An isoleucine in a helix, with a histidine on one side and a leucine on the other, marked the binding site on the VapC45 PIN-like domain-containing protein from Acetobacteraceae. The binder was a 116-residue nanobody, and the target sequence may represent one domain of a larger protein. All structures and binding outcomes described here came from computation rather than measurement.

Target sequence: MKFILDENHPPVLARVLEPLAAINDHEAVSVRHLGLEGTKDVDLLHILANPVSKVVLITADKAMSRRRHEVAAIRDTGAVVVIGMKAWNQQPDILERARMLVWWWPTIVRCAENADRGSFLELPWSSSVGALKRWRA

Starting nanobody: EVQLVESGGGQVETGGSLRLSCQASGSTSSITQEAWFRQRPGKEREFVATIDLLVGYKTYGSSVKGRFTISRDNAKSTVYLQMNSLKPEDTAVYYCYAFTRRRGSWGQGTQVTVSS

Residues are numbered sequentially along each chain, without an antibody numbering scheme. In the starting model, that isoleucine, target I47, lay against binder F37, F47 and T50, while binder Q33 hydrogen-bonded to its backbone. The nanobody's CDR2 met the target loop from A49 to V52, and its CDR3 and framework W106 ran along target H33 to L36. Each round applied swaps to the working design, the best so far, and was judged against it.

## Round 1: CDR2 and CDR3

With V55L/G104R, predicted binding was reduced. Binder V55, in CDR2, had rested against target V52, and G104, in CDR3, had only grazed target H33 and L34. The variant could not be placed on the target with confidence, so its new contacts were unknown. Replacing glycine with arginine adds bulk and restricts the backbone, which may have disturbed CDR3, but the leucine could also have contributed. Neither swap was kept.

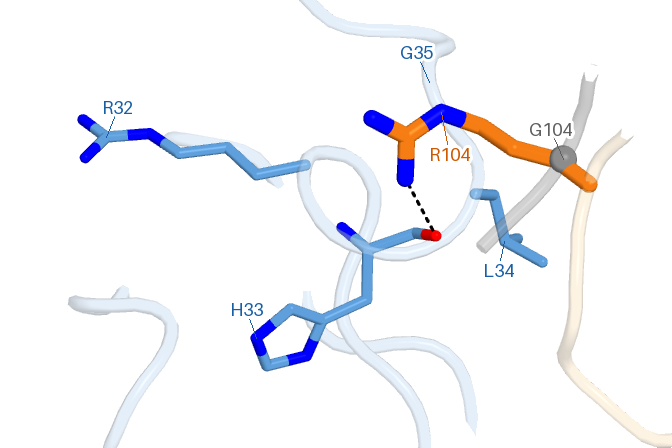
Binder G104R near target R32, H33, L34 and G35, with the old side chain gray, the new one orange and target residues blue. These views use one predicted model apiece and draw its polar contacts as dashes; the description keeps to bonds found in a majority of the models.

## Round 2: Position 101

R101W underperformed in silico and was discarded. Binder R101, in CDR3, had hydrogen-bonded to target H33 through its backbone, and the tryptophan variant had no reliable pose. Tryptophan has the same backbone groups, so its large, rigid ring was the likelier source of trouble.

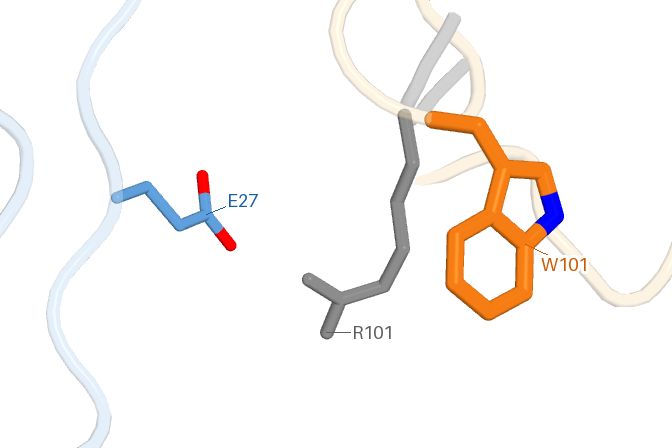
Binder R101W beside target E27.

## Round 3: Three aromatics and an arginine

The modelled interface deteriorated with Y57F/Y97R/F99W/R101V. Binder Y57 had covered target A49, N50 and P51. In CDR3, Y97 had hydrogen-bonded to the backbone of target L34 and leaned on L36, F99 had touched L34, and R101 had bonded to H33. No dependable pose replaced this arrangement. Putting a charged arginine among the target's leucines was a plausible cost, although no single swap could be blamed. The starting design stayed.

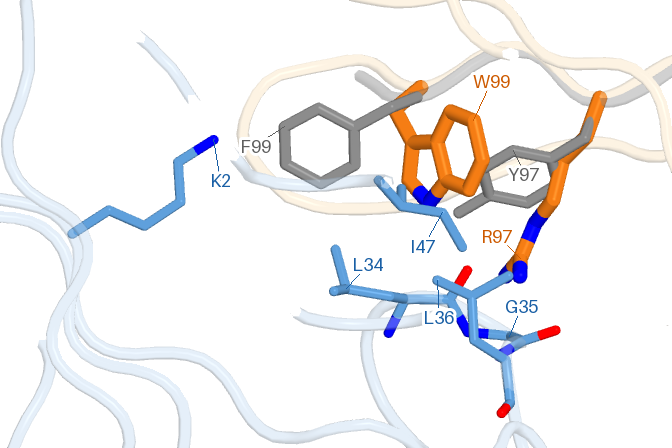
Binder F99W and Y97R near target K2, L34, G35, L36 and I47, with the variant laid onto the earlier design's pose.

## Round 4: Position 50

T50R left predicted binding essentially unchanged. Binder T50, in CDR2, had sat against target I47, an unpromising neighbor for a long, charged side chain. The variant's position on the target was uncertain, so contacts could not explain the tie, which was weak evidence that arginine fitted. Threonine was retained.

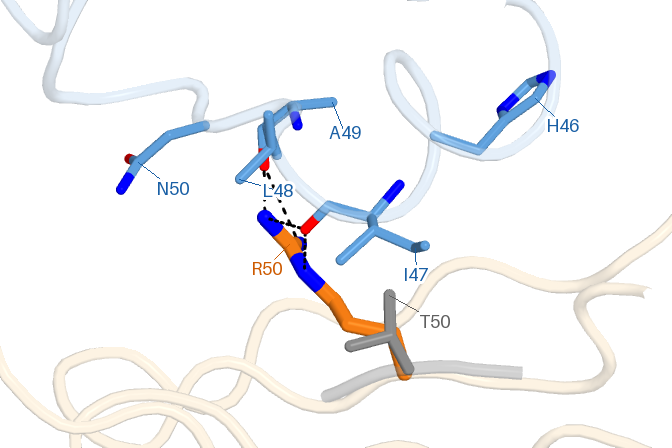
Binder T50R beside target H46, I47, L48, A49 and N50.

## Round 5: Serine in CDR3

R101S performed about as well in silico as the working design. The backbone hydrogen bond from binder R101 to target H33 disappeared, and serine made no consistent target contact. That bond therefore seemed dispensable, suggesting that the tryptophan of round 2 had suffered from its bulk rather than from the absence of arginine. The swap was not adopted.

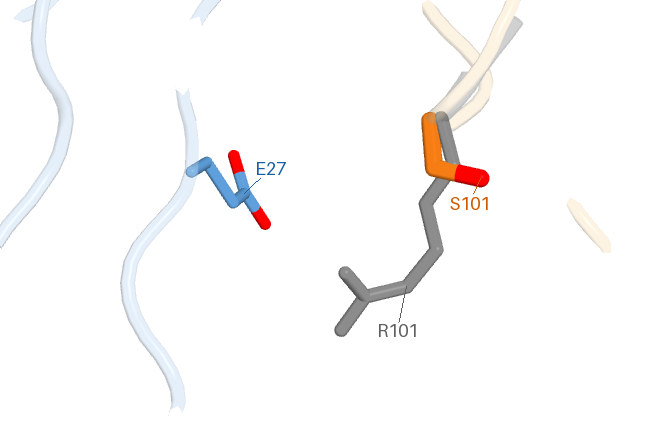
Binder R101S beside target E27.

## Round 6: Nonpolar and charged swaps

The modelled interaction got stronger with D52L/V55I/F99D/R103Y. In CDR2, binder L52 traded aspartate's hydrogen bond with target N50 for packing against it, and I55 reached target P51 as well as V52. In CDR3, D99 exchanged phenylalanine's contact with target L34 for a salt bridge to K2, while Y103 only brushed H33 and L34. Elsewhere, binder R101 came to lie against target E27, and binder T59 lost its hydrogen bond to the backbone of target H46.

Broader nonpolar coverage of the loop and a new charge pair were both reasonable explanations, but their shares could not be separated. All four swaps entered the working design.

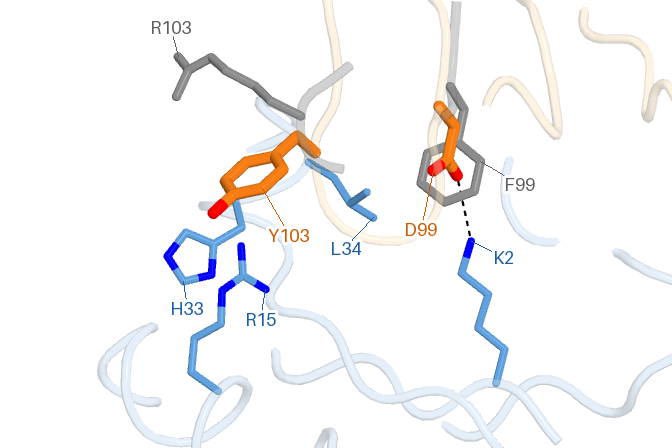
Binder F99D and R103Y with target K2, R15, H33 and L34.

## Round 7: CDR1 and CDR3

A35P/D99Y/R102M/G104K was expected to be a much weaker binder. Binder D99 had paired with target K2, and R102 had paired with target E18 despite lying near the like charge of R15. Tyrosine and methionine could form neither salt bridge. Binder A35 had made no lasting contact, but proline there might have strained the fold, and lysine crowded a position where G104 had skimmed target H33 and L34. With no trustworthy pose, these remained possibilities, and the swaps were dropped.

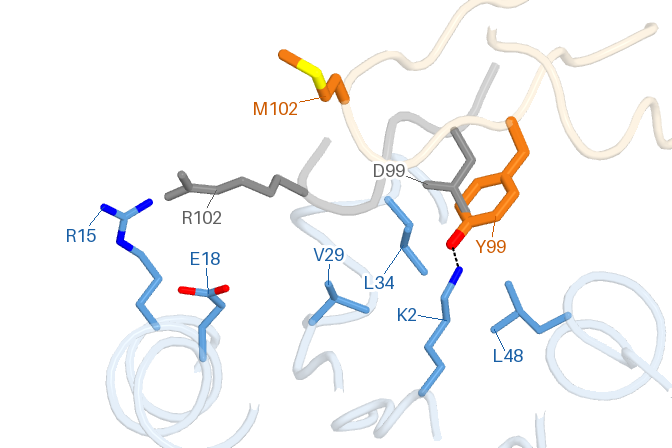
Binder D99Y and R102M among target K2, R15, E18, V29, L34 and L48.

## Round 8: Two tyrosines

Predicted binding fell sharply with Y57L/Y97M. Binder Y57 had lain over target A49 and P51, while Y97 had touched L36 and bonded to the backbone of L34. The variant did not settle convincingly on the target. Both replacements were hydrophobic, but neither offered a flat ring or a hydroxyl, suggesting that hydrophobicity alone was insufficient at one or both positions. Both tyrosines stayed.

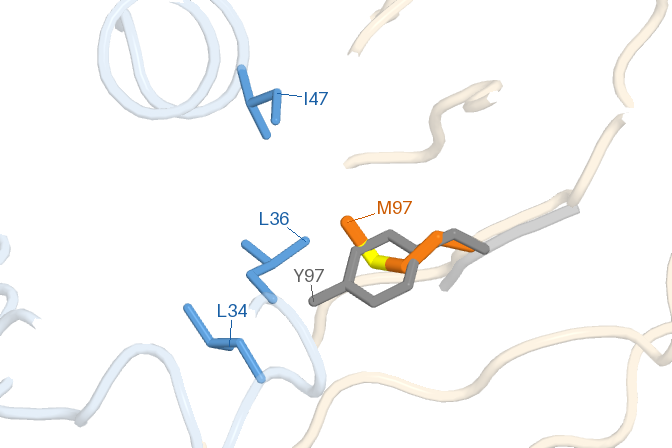
Binder Y97M beside target L34, L36 and I47.

## Round 9: Positions 50, 97, 101 and 104

T50I/Y97F/R101K/G104F underperformed by a wide margin in silico and was set aside. Binder T50 had been in light contact with target H46 and I47, and R101 had formed a salt bridge with target E27. The new pose was unreliable. Phenylalanine at binder position 97 lacked the hydroxyl needed to bond to the backbone of target L34, and at 104 it put a ring where glycine had lain near H33 and L34. Either might have been costly.

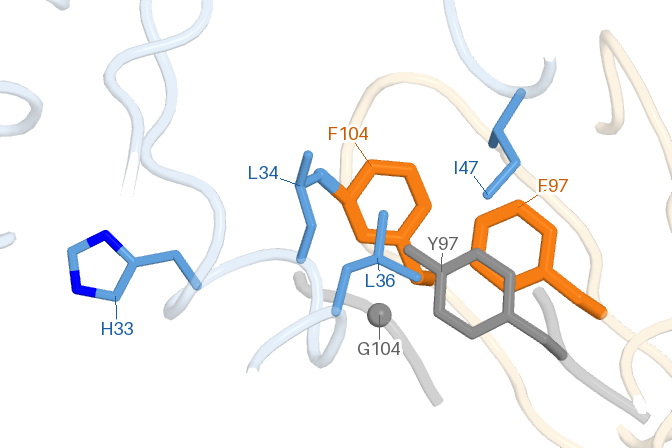
Binder G104F and Y97F near target H33, L34, L36 and I47.

## Round 10: All three CDRs

Q33L/I55V/R101K/Y103R made the modelled interaction weaker. Binder L33 lost glutamine's hydrogen bond to the backbone of target I47 and scarcely reached that residue. V55 kept target V52 but lost P51, and K101 stayed against target E27 without arginine's salt bridge. R103, like the tyrosine, was peripheral. Binder T59 regained its bond to target H46, while binder F47 lost a backbone hydrogen bond to target D43. Several small losses may have added up, and none of the swaps was carried forward.

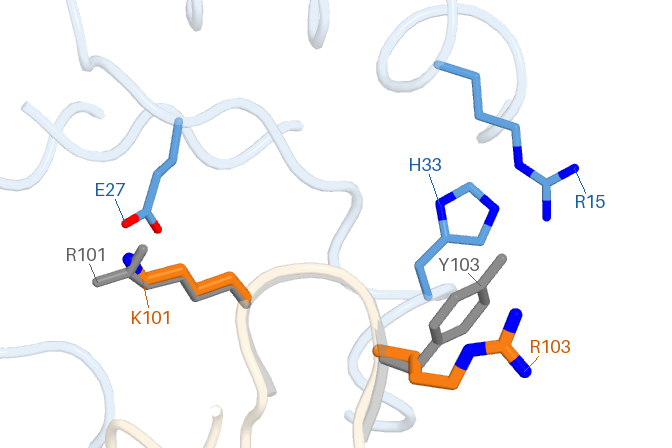
Binder R101K and Y103R with target R15, E27 and H33.

## Round 11: Position 97

Y97W improved the modelled interface greatly. Like tyrosine, binder W97 hydrogen-bonded to the backbone of target L34 and rested on L36, but it also reached I47. Tryptophan carries a hydrogen-bond donor on a larger ring system, so it apparently preserved the polar anchor while covering more hydrophobic surface. Because the swap was made alone, the gain could be assigned to it. W97 joined the working design.

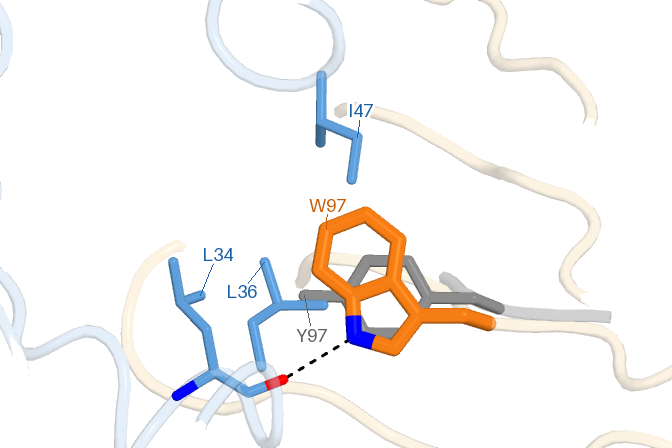
Binder Y97W against target L34, L36 and I47.

## Round 12: Two CDR2 positions

With T50D/L52I, the modelled interaction became far weaker. Binder T50 had just met target H46 and I47, and L52 had pressed against target N50. No credible pose emerged for the variant. Aspartate may have been costly to bury near I47, or isoleucine's branching close to the backbone may have fitted poorly. Both swaps were rejected.

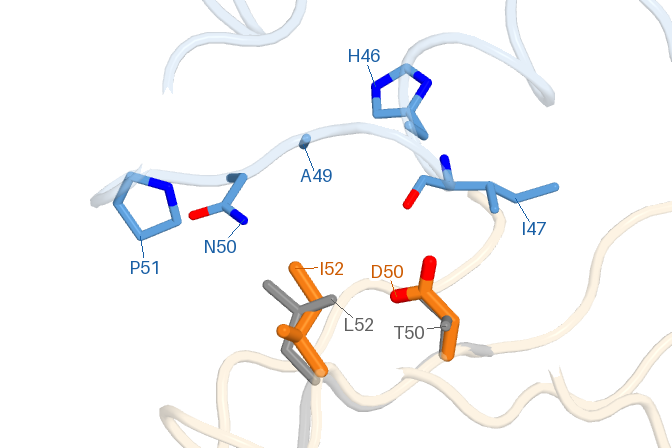
Binder L52I and T50D near target H46, I47, A49, N50 and P51, with the variant laid onto the earlier design's pose.

## Round 13: Smaller or more polar side chains

For L52N/I55A/W97V/Y103L, predicted binding was greatly reduced. Binder L52 and I55 had covered the target loop from N50 to V52, W97 had spanned target L34, L36 and I47, and Y103 had been marginal. The variant could not be docked reliably. Valine offered neither tryptophan's reach nor its donor, and the CDR2 swaps removed further nonpolar surface, so lost packing was a likely cause. The working design was unchanged.

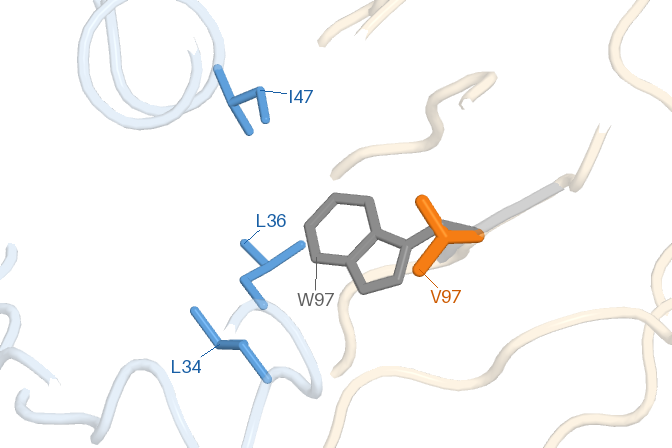
Binder W97V near target L34, L36 and I47, with the variant laid onto the earlier design's pose.

## Round 14: Two histidines

Y57H/R102H made no clear difference to predicted binding. Binder H57 kept contact with target P51 but lost A49. H102 retained the backbone hydrogen bond to target R15 and replaced the salt bridge to E18 with a hydrogen bond. It also removed the positive charge beside R15, so a lost attraction may have been offset by a relieved repulsion. Tyrosine and arginine remained in place.

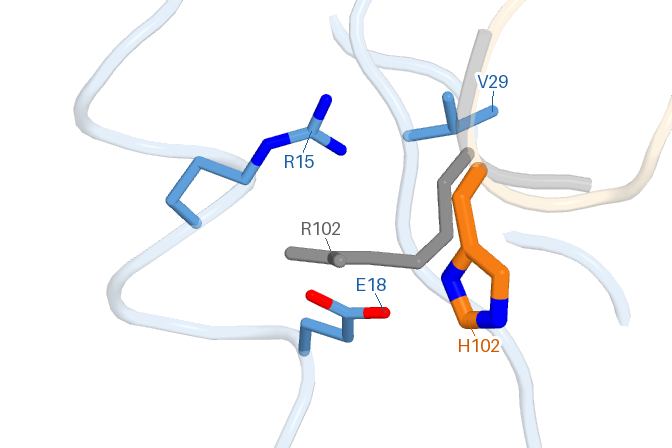
Binder R102H with target R15, E18 and V29.

## Round 15: Two CDR1 positions

T32S/Q33L outperformed the working design in silico. Binder S32 lightly touched target K2, where threonine had made no steady contact. L33 gave up the hydrogen bond to the backbone of target I47 and nestled against that residue instead, and binder T50 closed in on it too.

Q33L had also appeared in round 10, where leucine hardly met I47. The different neighbors, now including W97, may have let it fit better, although a contribution from T32S could not be excluded. Both swaps were kept.

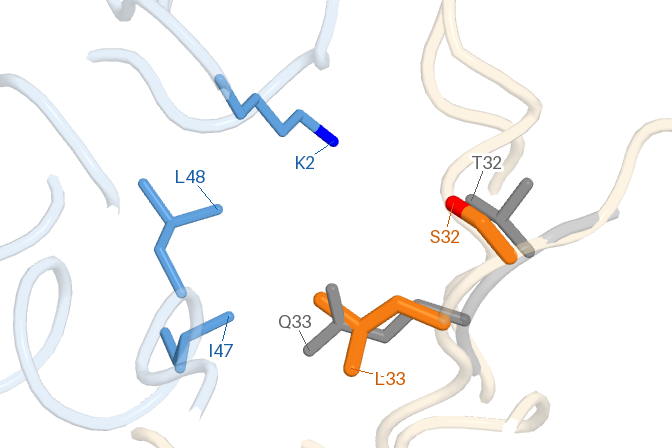
Binder Q33L and T32S with target K2, I47 and L48.

## Round 16: Positions 97 and 102

The modelled interface deteriorated markedly with W97Y/R102G. Binder Y97 kept the hydrogen bond to target L34 and the contacts with L34 and L36, but no longer reached I47, and binder L33 lost I47 as well. G102 gave up arginine's interactions with target R15 and E18. Its new backbone bond to target L34, and binder Y103's new contact with target H33, evidently did not compensate. The result agreed with round 11, although the glycine may have shared the cost. Neither swap was retained.

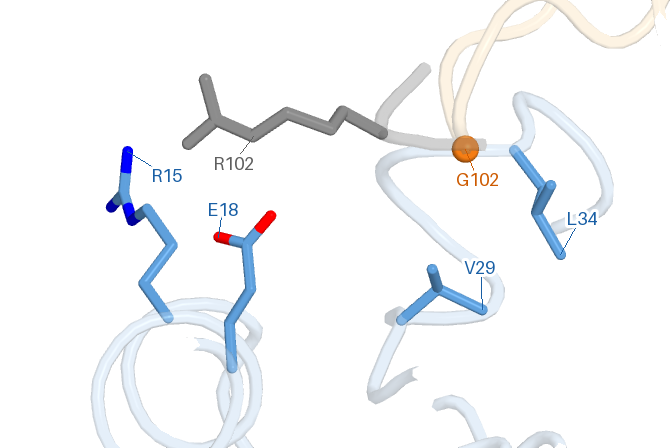
Binder R102G among target R15, E18, V29 and L34.

## What the predictions favored

The best design overall came from round 15 and carried T32S/Q33L/D52L/V55I/Y97W/F99D/R103Y. It was expected to be a much stronger binder than the starting nanobody, and its interface was modelled with confidence.

Final nanobody: EVQLVESGGGQVETGGSLRLSCQASGSTSSISLEAWFRQRPGKEREFVATILLLIGYKTYGSSVKGRFTISRDNAKSTVYLQMNSLKPEDTAVYYCWADTRRYGSWGQGTQVTVSS

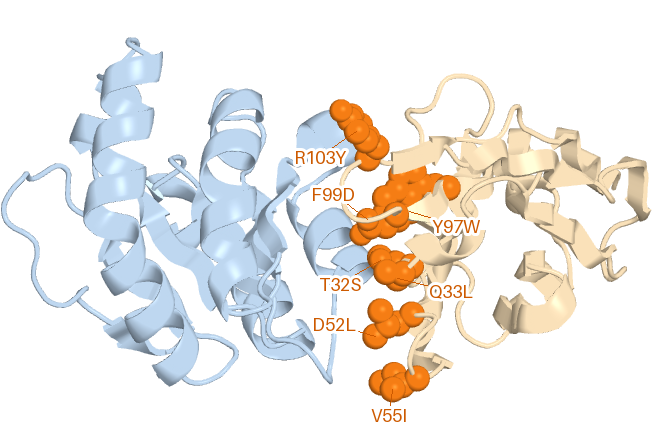
The whole final complex, with the target pale blue, the binder pale orange and side chains that differ from the start shown as orange spheres.

The predictions favored close hydrophobic coverage of target L34, L36 and I47. The clearest preference was for tryptophan at binder position 97, which touched all three and hydrogen-bonded to the backbone of L34. Binder L33, F37, F47 and T50 surrounded I47, while W106 bonded to the backbone of target G35. The target loop from A49 to V52 was best served by nonpolar or aromatic side chains, namely binder L52, I55 and Y57.

At the edge, the favored design paired opposite charges: binder D99 with target K2, R101 with E27, and R102 with E18. These pairs were never tested singly, and histidine appeared tolerable at 102.

The predictions argued against smaller or donor-free residues at binder position 97, tryptophan at 101, bulky replacements for G104, and aspartate at 50. Apart from tryptophan at 101 and the preference for tryptophan over tyrosine at 97, those cautions came from combined swaps and were correspondingly less certain.